The target was the DUF6869 domain-containing protein from Stenotrophomonas, and the binder was a small helical protein of 85 residues.

Target sequence: MDVIDDLIQADGALAWRVIDGIRRINGSDRVLASLAAGPLEDFLVAHGEDCTSGIEALARHDVQLGRLLLGVWQGRLSEALWARIQSISLTGR

Starting binder, the first current lead: SRELLILFAIRVAYLAALLPDPESEEEMDKIIDNTLKSLGLEPTPENRKIGRKAADDVYEEIKEKGDVSGEEIFRLAVKYAKKYA

Predicted complex (target, then binder):
Amino acid sequence: MDVIDDLIQADGALAWRVIDGIRRINGSDRVLASLAAGPLEDFLVAHGEDCTSGIEALARHDVQLGRLLLGVWQGRLSEALWARIQSISLTGR
Amino acid sequence: SRELLILFAIRVAYLAALLPDPESEEEMDKIIDNTLKSLGLEPTPENRKIGRKAADDVYEEIKEKGDVSGEEIFRLAVKYAKKYA
């Protein structure tokens, strides 16, 4: 909790690289659901407004990333940010 | 670099915790080797050991707690990766 929060706040690019790397190694539904409901949600709460355009661009060419984002819950995400994430996950492009 | 080893160990520990058979040596070796390759790290005994020790500690802690969330798995993976890298 404190360690995850520290890592995300100190270096958002590092946290993303971990999440992105894991999904590329194993894109099974179990792994994707675990990432989405856990560290990815926390990452998006902390950095989503800054990163959404980059994530959107990546998802245009990566169906698995769309599936990963589908598992994210609104939770602590702002209404606007959550709507953007849902849009990315549902369009397939 | 230490940052790459931390990334390596986090990914290994996280994936290992989600294995259908967490005691499979074959699947553990595949995770370690694939992750080293993806990061351009040499498959030295030292590097492999860092990933394995992080994964073992995460598994031991999860085993005590039973079913744990992806958030908790990630937190533990970060904790133990930093310990051993």

The structures were computed models, and whether each change raised, lowered or preserved binding was likewise judged by computation, not by experiment.

## Mutant 1: F74I

Binder F74, on helix 4, packed against I4, V18 and P39 of the target. The replacement exchanged an aromatic ring for a smaller, branched aliphatic chain.

Should F74I be adopted, the target was predicted to be held about equally tightly. I74 kept I4 and P39 but lost V18. The likely reason for the small effect is that isoleucine is still nonpolar, as this surface is. The starting binder remained the current lead.

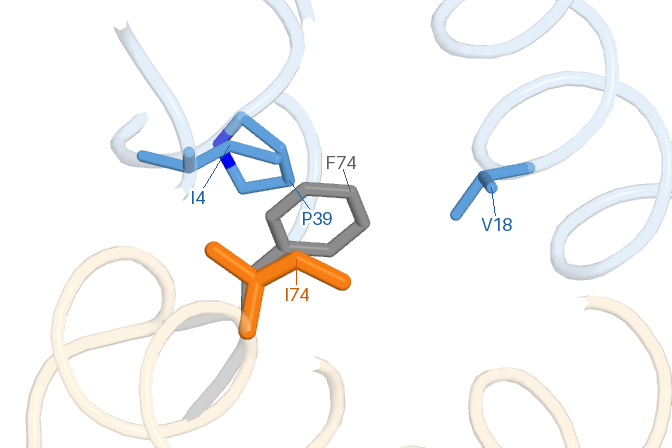
Binder F74I beside target I4, V18 and P39, with the old side chain gray, the new one orange and the target's residues blue. In every panel, a dashed line is a polar contact in that particular model; the description keeps to bonds found in a majority of the models.

## Mutant 2: L4Y and L18Q

Both replacements fell on helix 1. Binder L4 made only slight contact with target R17. Binder L18 packed on target V31 and S34, while its backbone hydrogen-bonded to target R30.

Tagged L4Y and L18Q, the binder was predicted to bind the target less readily. Neither new side chain could be placed reliably, so new contacts cannot be described. Glutamine's polarity probably suited the nonpolar contact with V31 poorly, though the pair was never separated. The lead was unchanged.

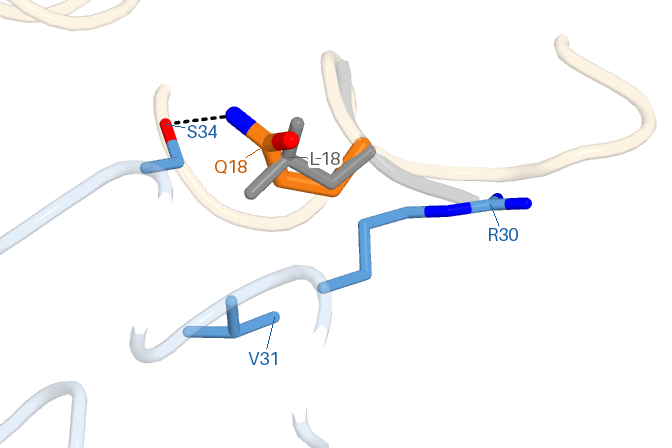
Binder L18Q near target R30, V31 and S34.

## Mutant 3: A9G and V78A

Binder A9, on helix 1, had no lasting contact with the target. V78, on helix 4, packed against target L7. Both replacements removed bulk.

After A9G and V78A, the binder was predicted to show a large gain in affinity over the current lead. A78 still met L7. Elsewhere, binder E3 gained packing on target L14 and a salt bridge with target R17, and binder R11 reached V18. The new charge pairing may have helped, but the contacts do not show which replacement mattered. The double mutant became the current lead.

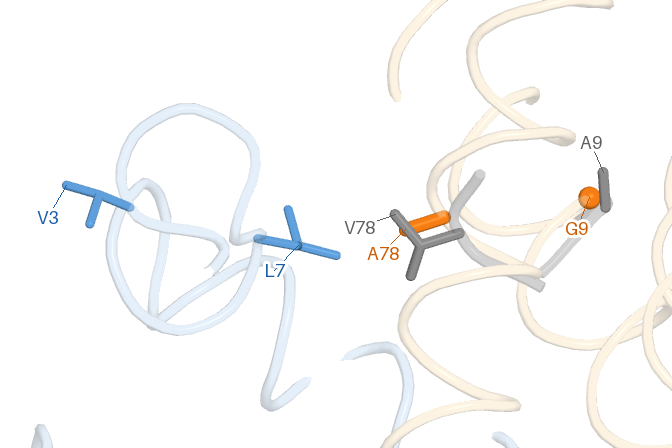
Binder V78A and A9G, with target V3 and L7.

## Mutant 4: R11K, L15E and R75Q

The side chain of binder R11 hydrogen-bonded to the backbone of target R17 and packed on V18, G21 and I22. L15 packed on target I22, I25, N26 and V31. R75 had no lasting contact.

Once R11K, L15E and R75Q were made, the binder was predicted to grip the target far more loosely than the current lead did. None of the three new side chains had a dependable position. Placing a charged glutamate among I22, I25 and V31 is a plausible cause, but the replacements came together. The lead stayed in place.

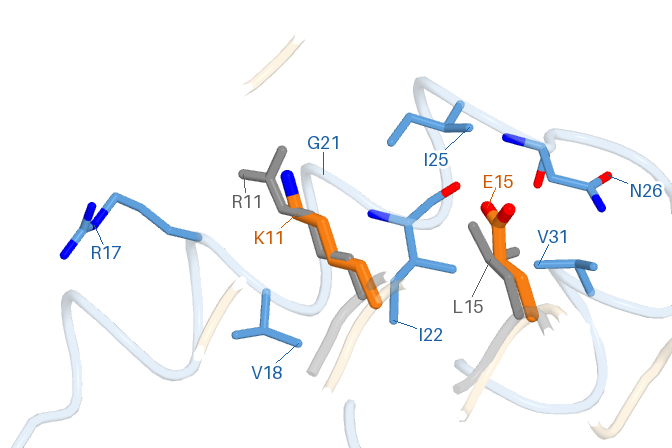
Binder R11K and L15E, facing target R17, V18, G21, I22, I25, N26 and V31.

## Mutant 5: L4Y, R11L and L15V

These replacements returned to two contact-rich positions and one marginal one. Binder L4 grazed target R17; R11 bonded to that residue's backbone and packed on V18, G21 and I22; L15 covered I22, I25, N26 and V31.

The L4Y, R11L and L15V variant bound the target about equally, probably, by prediction. Y4 hydrogen-bonded to R17 and packed on it. L11 lost the hydrogen bond but added I25, while V15 gave up V31. Binder E3 lost its salt bridge with R17. Gains and losses may have offset one another. The current lead was kept.

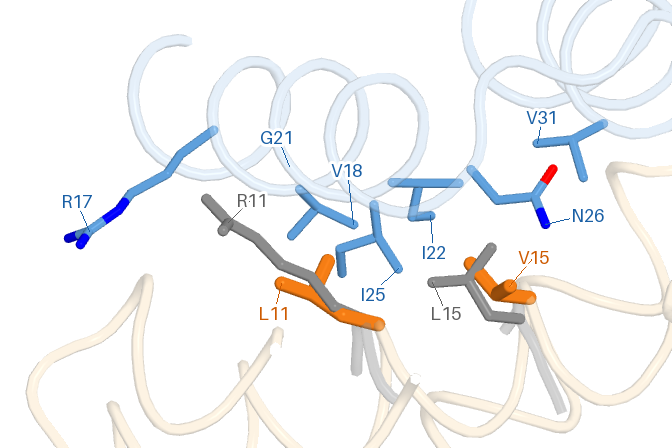
Binder R11L and L15V, with target R17, V18, G21, I22, I25, N26 and V31.

## Mutant 6: T35S and A78V

Binder T35, on helix 2, packed on target I25. A78, on helix 4, packed on target L7. One replacement trimmed a methyl group; the other restored the valine of the starting binder.

Entry type: variant. Change: T35S with A78V. Predicted verdict: strongly destabilizing for binding. S35 had little contact with I25, and V78 met target V3 instead of L7. The salt bridge between binder E3 and target R17 also disappeared. Serine's smaller nonpolar surface may have contributed, but the contacts do not account for so large a drop. The lead did not change.

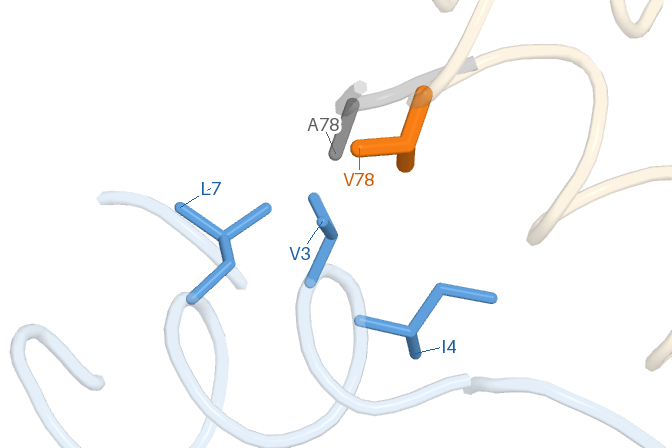
Binder A78V, with target V3, I4 and L7.

## Mutant 7: Y14D, R75H and K82H

Binder Y14 packed on target I22, S34, L35 and P39, and its side chain hydrogen-bonded to S34 and to the backbone of S34 and L35. R75 had no lasting contact, and K82 only skimmed D5.

Should Y14D, R75H and K82H be adopted, the target was predicted to be held far more weakly. The model could not settle any of the new side chains. A negative charge in place of an aromatic ring probably suited I22, L35 and P39 badly, though the other two replacements cannot be excluded. The lead was retained.

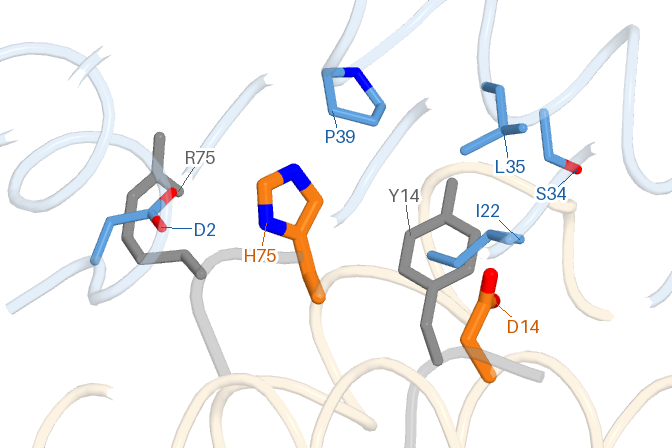
Binder Y14D and R75H, with target D2, I22, S34, L35 and P39.

## Mutant 8: R11K, Y14F and G70D

Binder R11 and Y14 had the contacts already described, both including hydrogen bonds to target backbone. G70, on helix 4, lightly touched S34, G38 and P39.

Tagged R11K, Y14F and G70D, the binder was predicted to bind the target much less readily. No new side chain was positioned with confidence. The contacts therefore do not explain the loss, and no single replacement can be blamed. The current lead stood.

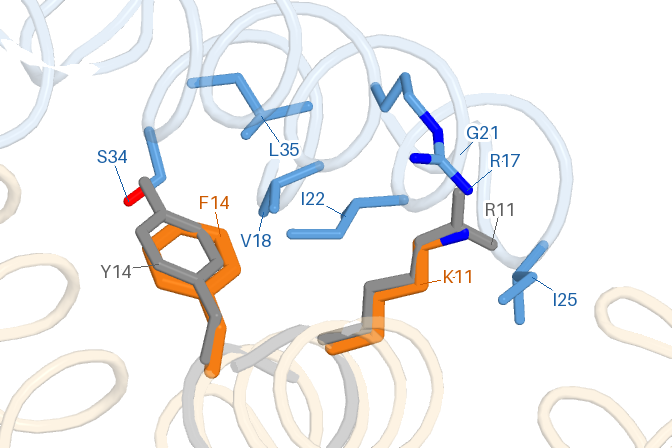
Binder Y14F and R11K, with target R17, V18, G21, I22, I25, S34 and L35.

## Mutant 9: Y14F, E71K and A78V

Y14F removed a hydroxyl group from a side chain that both packed and hydrogen-bonded. Binder E71 packed on target G38 and D42, with its negative charge close to that of D42. A78 rested on target L7.

After Y14F, E71K and A78V, the binder was predicted to show a gain in affinity over the current lead. F14 lost the hydrogen bonds but kept I22, S34, L35 and P39. K71 formed a salt bridge with D42, and V78 still packed on L7. Replacing like charges with opposite ones probably helped, although the three effects were not isolated. This mutant became the current lead.

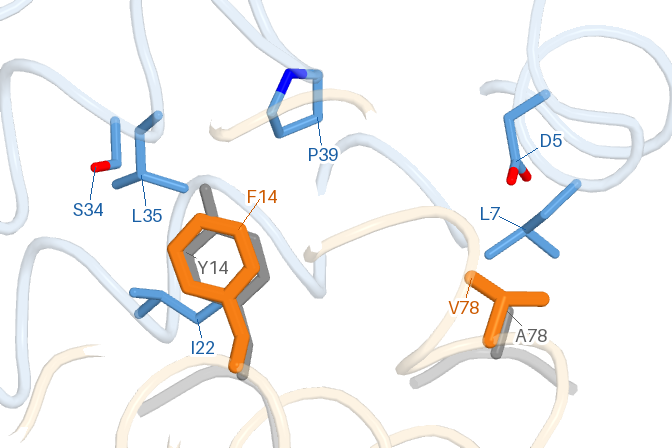
Binder Y14F and A78V, with target D5, L7, I22, S34, L35 and P39.

## Mutant 10: R11V, F14G and L18Y

Binder R11 hydrogen-bonded to the backbone of target R17 and packed on G21 and I22. F14 covered I22, S34, L35 and P39. L18 packed on V31 and S34, with its backbone bonded to R30.

Once R11V, F14G and L18Y were made, the binder was predicted to grip the target far more loosely than the current lead did. All three new side chains lacked a credible placement. Glycine has no side chain to replace phenylalanine's nonpolar surface, a likely contributor among three untested separately. The lead was unaltered.

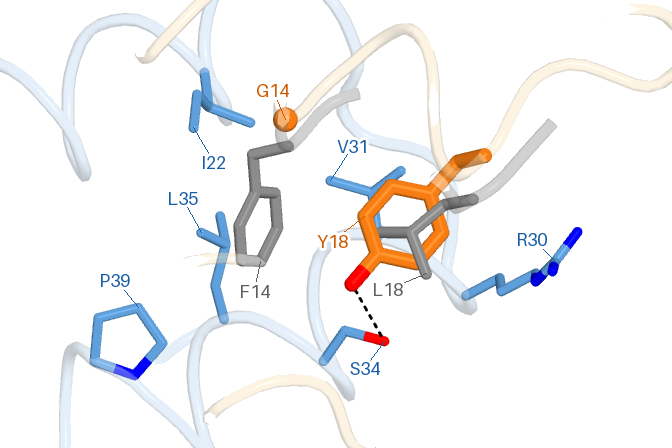
Binder L18Y and F14G, with target I22, R30, V31, S34, L35 and P39.

## Mutant 11: T35S

This single replacement tested binder T35, which packed on target I25, apart from any other change.

The T35S variant bound the target worse, probably, by prediction. S35 scarcely met I25. Binder E3 lost its salt bridge with target R17, L7 lost packing on R17, and V78 lost target L7. The missing methyl group probably weakened the nonpolar contact with I25; the more distant losses are harder to explain. The lead was not replaced.

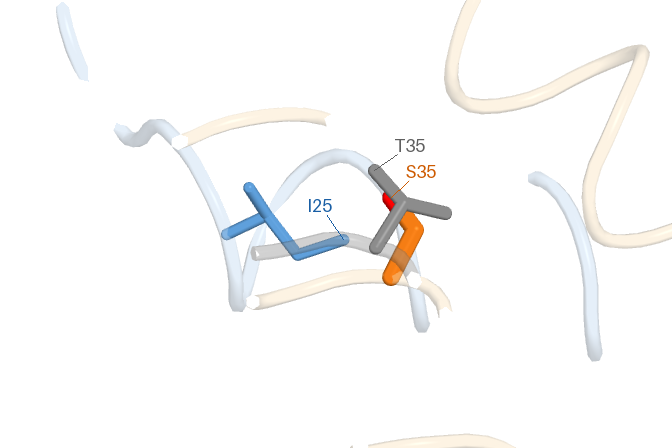
Binder T35S beside target I25.

## Mutant 12: E3Y, L7Q and T35I

Binder E3 packed on target L14, formed a salt bridge with R17 and lay near the like charge of D11. L7 packed on L14, R17 and V18. T35 packed on I25.

Entry type: variant. Change: E3Y, L7Q and T35I. Predicted verdict: roughly neutral for binding. Y3 kept L14 without the salt bridge, Q7 kept L14 and V18, and I35 kept I25. The retained packing may explain the small net effect, although opposing effects could be hidden. The lead carried on unchanged.

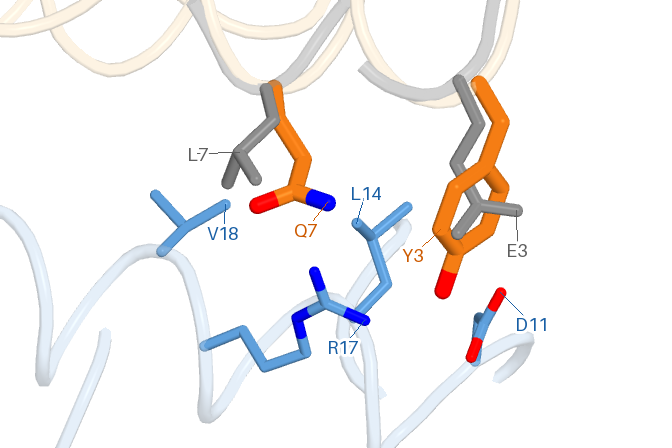
Binder L7Q and E3Y, with target D11, L14, R17 and V18.

## Mutant 13: L4E, F14I and K71H

Binder L4 brushed target R17. F14 packed on I22, S34, L35 and P39. K71 packed on G38 and D42 and formed a salt bridge with D42.

Should L4E, F14I and K71H be adopted, the target was predicted to be held far more weakly. E4 made no lasting contact, and I14 kept only I22. H71 gained hydrogen bonds to D42 and the backbone of A37, and also packed on A37, G38, E41 and D42. The smaller I14 probably covered too little nonpolar surface, but its share of the loss is unknown. The lead remained.

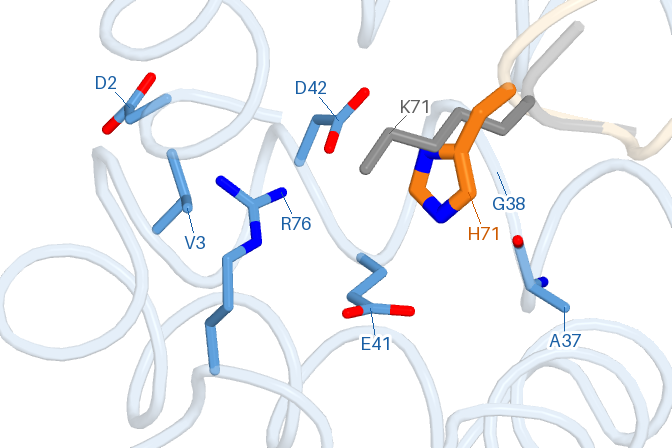
Binder K71H, with target D2, V3, A37, G38, E41, D42 and R76.

## Mutant 14: S38Y and F74E

Binder S38, on helix 2, made faint contact with target I25. F74 packed on D5, I8, V18 and P39.

Tagged S38Y and F74E, the binder was predicted to bind the target much less readily. Both new side chains were left without a reliable pose. Glutamate probably suited nonpolar I8 and V18 poorly, and its charge matched that of D5; the contribution of S38Y remains open. The lead was kept.

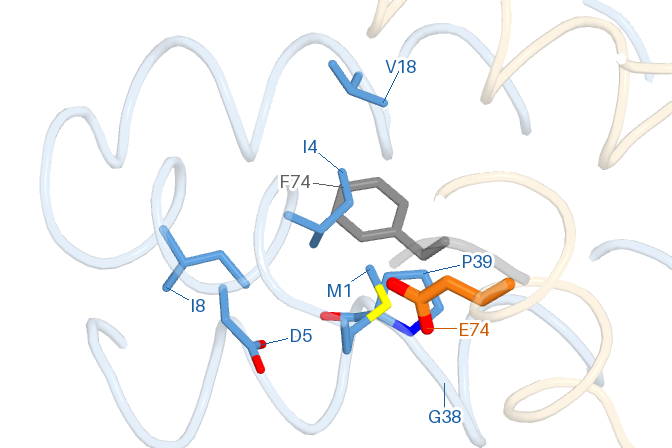
Binder F74E, with target M1, I4, D5, I8, V18, G38 and P39.

## Mutant 15: F14H and L15V

Binder F14 packed on target I22, S34, L35 and P39, beside L15 on I22, I25, N26 and V31.

After F14H and L15V, the binder was predicted to show a large loss in affinity relative to the current lead. H14 hydrogen-bonded to S34 but packed only on I22. V15 lost V31, and binder K71 no longer packed on D42. The more polar histidine was probably a poor substitute for phenylalanine, though the two replacements were not separated. The lead stood as before.

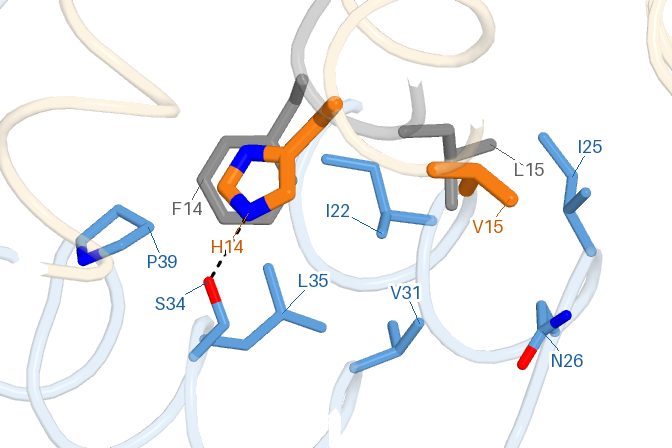
Binder F14H and L15V, with target I22, I25, N26, V31, S34, L35 and P39.

## Mutant 16: R11Q

Binder R11 hydrogen-bonded to the backbone of target R17 and packed on G21 and I22. This single replacement exchanged its positive charge for a neutral amide.

Once R11Q was made, the binder was predicted to grip the target more tightly than the current lead did. Q11 hydrogen-bonded to the backbone of R17 and V18 and packed on V18, G21 and I22. Binder E3 lost its salt bridge with R17. Glutamine probably helped by keeping polar contact without a positive charge near R17. R11Q was carried forward as the current lead.

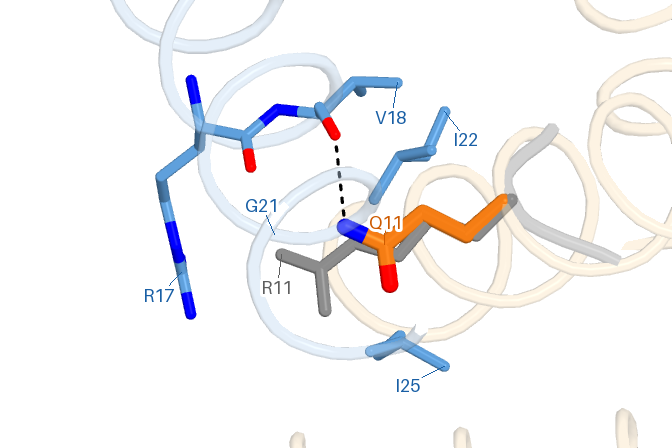
Binder R11Q, with target R17, V18, G21, I22 and I25.

## Mutant 17: L7F, I10F and L18I

Binder L7 packed on target L14, R17 and V18, and I10 on V18. L18 packed on V31 and S34, with a backbone hydrogen bond to R30.

The L7F, I10F and L18I variant bound the target much worse, probably, by prediction. All three side chains kept their packing partners, but the backbone bond at position 18 disappeared, as did Q11's bond to the backbone of R17. The larger phenylalanines may have fitted poorly; the contacts alone do not settle the cause. The lead was unchanged.

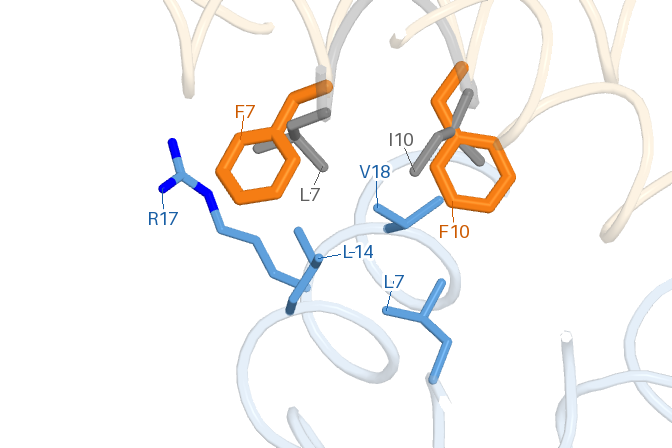
Binder L7F and I10F, with target L7, L14, R17 and V18.

## Mutant 18: L4F, K71V and F74Y

Binder L4 touched target R17 slightly. K71 packed on G38 and D42 and paired its charge with D42. F74 packed on I8, V18 and P39.

Entry type: variant. Change: L4F, K71V and F74Y. Predicted verdict: about neutral for binding. F4 added little, V71 exchanged the salt bridge for packing on G38 and P39, and Y74 kept its partners while adding A15. The preserved aromatic packing may have helped offset the lost charge pair. The lead was not displaced.

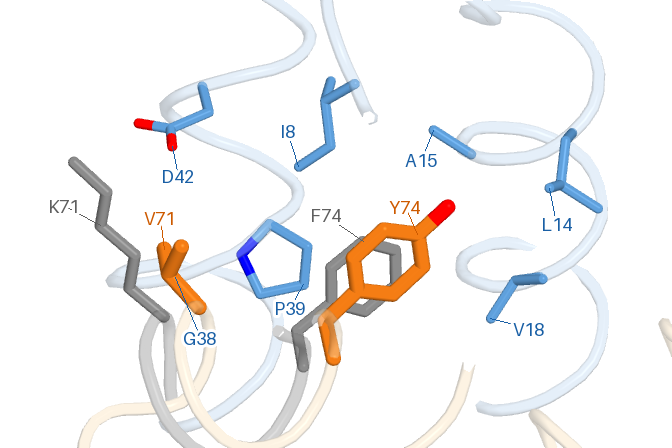
Binder F74Y and K71V, with target I8, L14, A15, V18, G38, P39 and D42.

## The final binder and its lessons

The overall best was the R11Q mutant, which also carried A9G, Y14F and E71K; position 78 had returned to valine. It was predicted to bind far better than the starting binder.

Final binder sequence: SRELLILFGIQVAFLAALLPDPESEEEMDKIIDNTLKSLGLEPTPENRKIGRKAADDVYEEIKEKGDVSGKEIFRLAVKYAKKYA

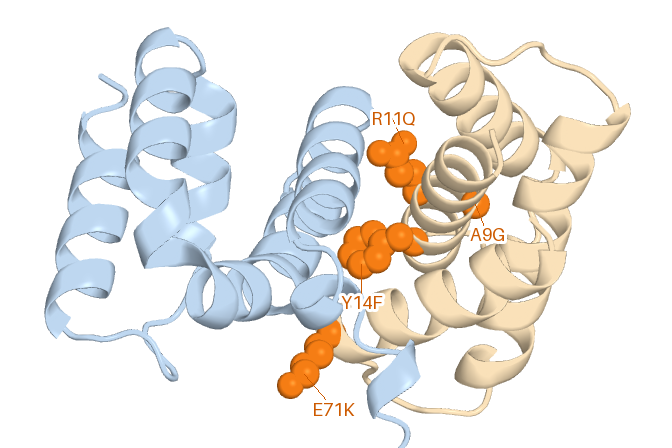
The whole final complex, with the target pale blue, the binder pale orange and the side chains changed from the start shown as orange spheres.

The predictions favor a binder whose helix 1 presents a largely nonpolar face. L7 and I10 cover target L14 and V18, L15 lies over I22, I25 and V31, and L18 meets V31 and S34. Position 14 favors a large aromatic side chain against I22, L35 and P39: phenylalanine served without tyrosine's hydrogen bonds, whereas aspartate, glycine, isoleucine and histidine all appeared in much weaker combinations.

At position 11, glutamine has the clearest support, because it was tested alone. Threonine at 35 was favored over serine by another single replacement, and isoleucine was tolerated in company. Position 74 favors nonpolar or aromatic packing; isoleucine and tyrosine were tolerated, while glutamate appeared in a much weaker pair.

Near target D42, lysine at 71 offers a sensible charge match, but valine's tolerance in a combination suggests that the salt bridge is not essential. Position 78 accepted alanine or valine in successive leads, and the separate value of A9G remains unknown.

The predictions advise against placing acidic side chains in the nonpolar contacts at 14, 15 and 74, or assuming that extra bulk at 7 and 10 will help. These cautions rest on combined replacements, so they are guides rather than isolated effects.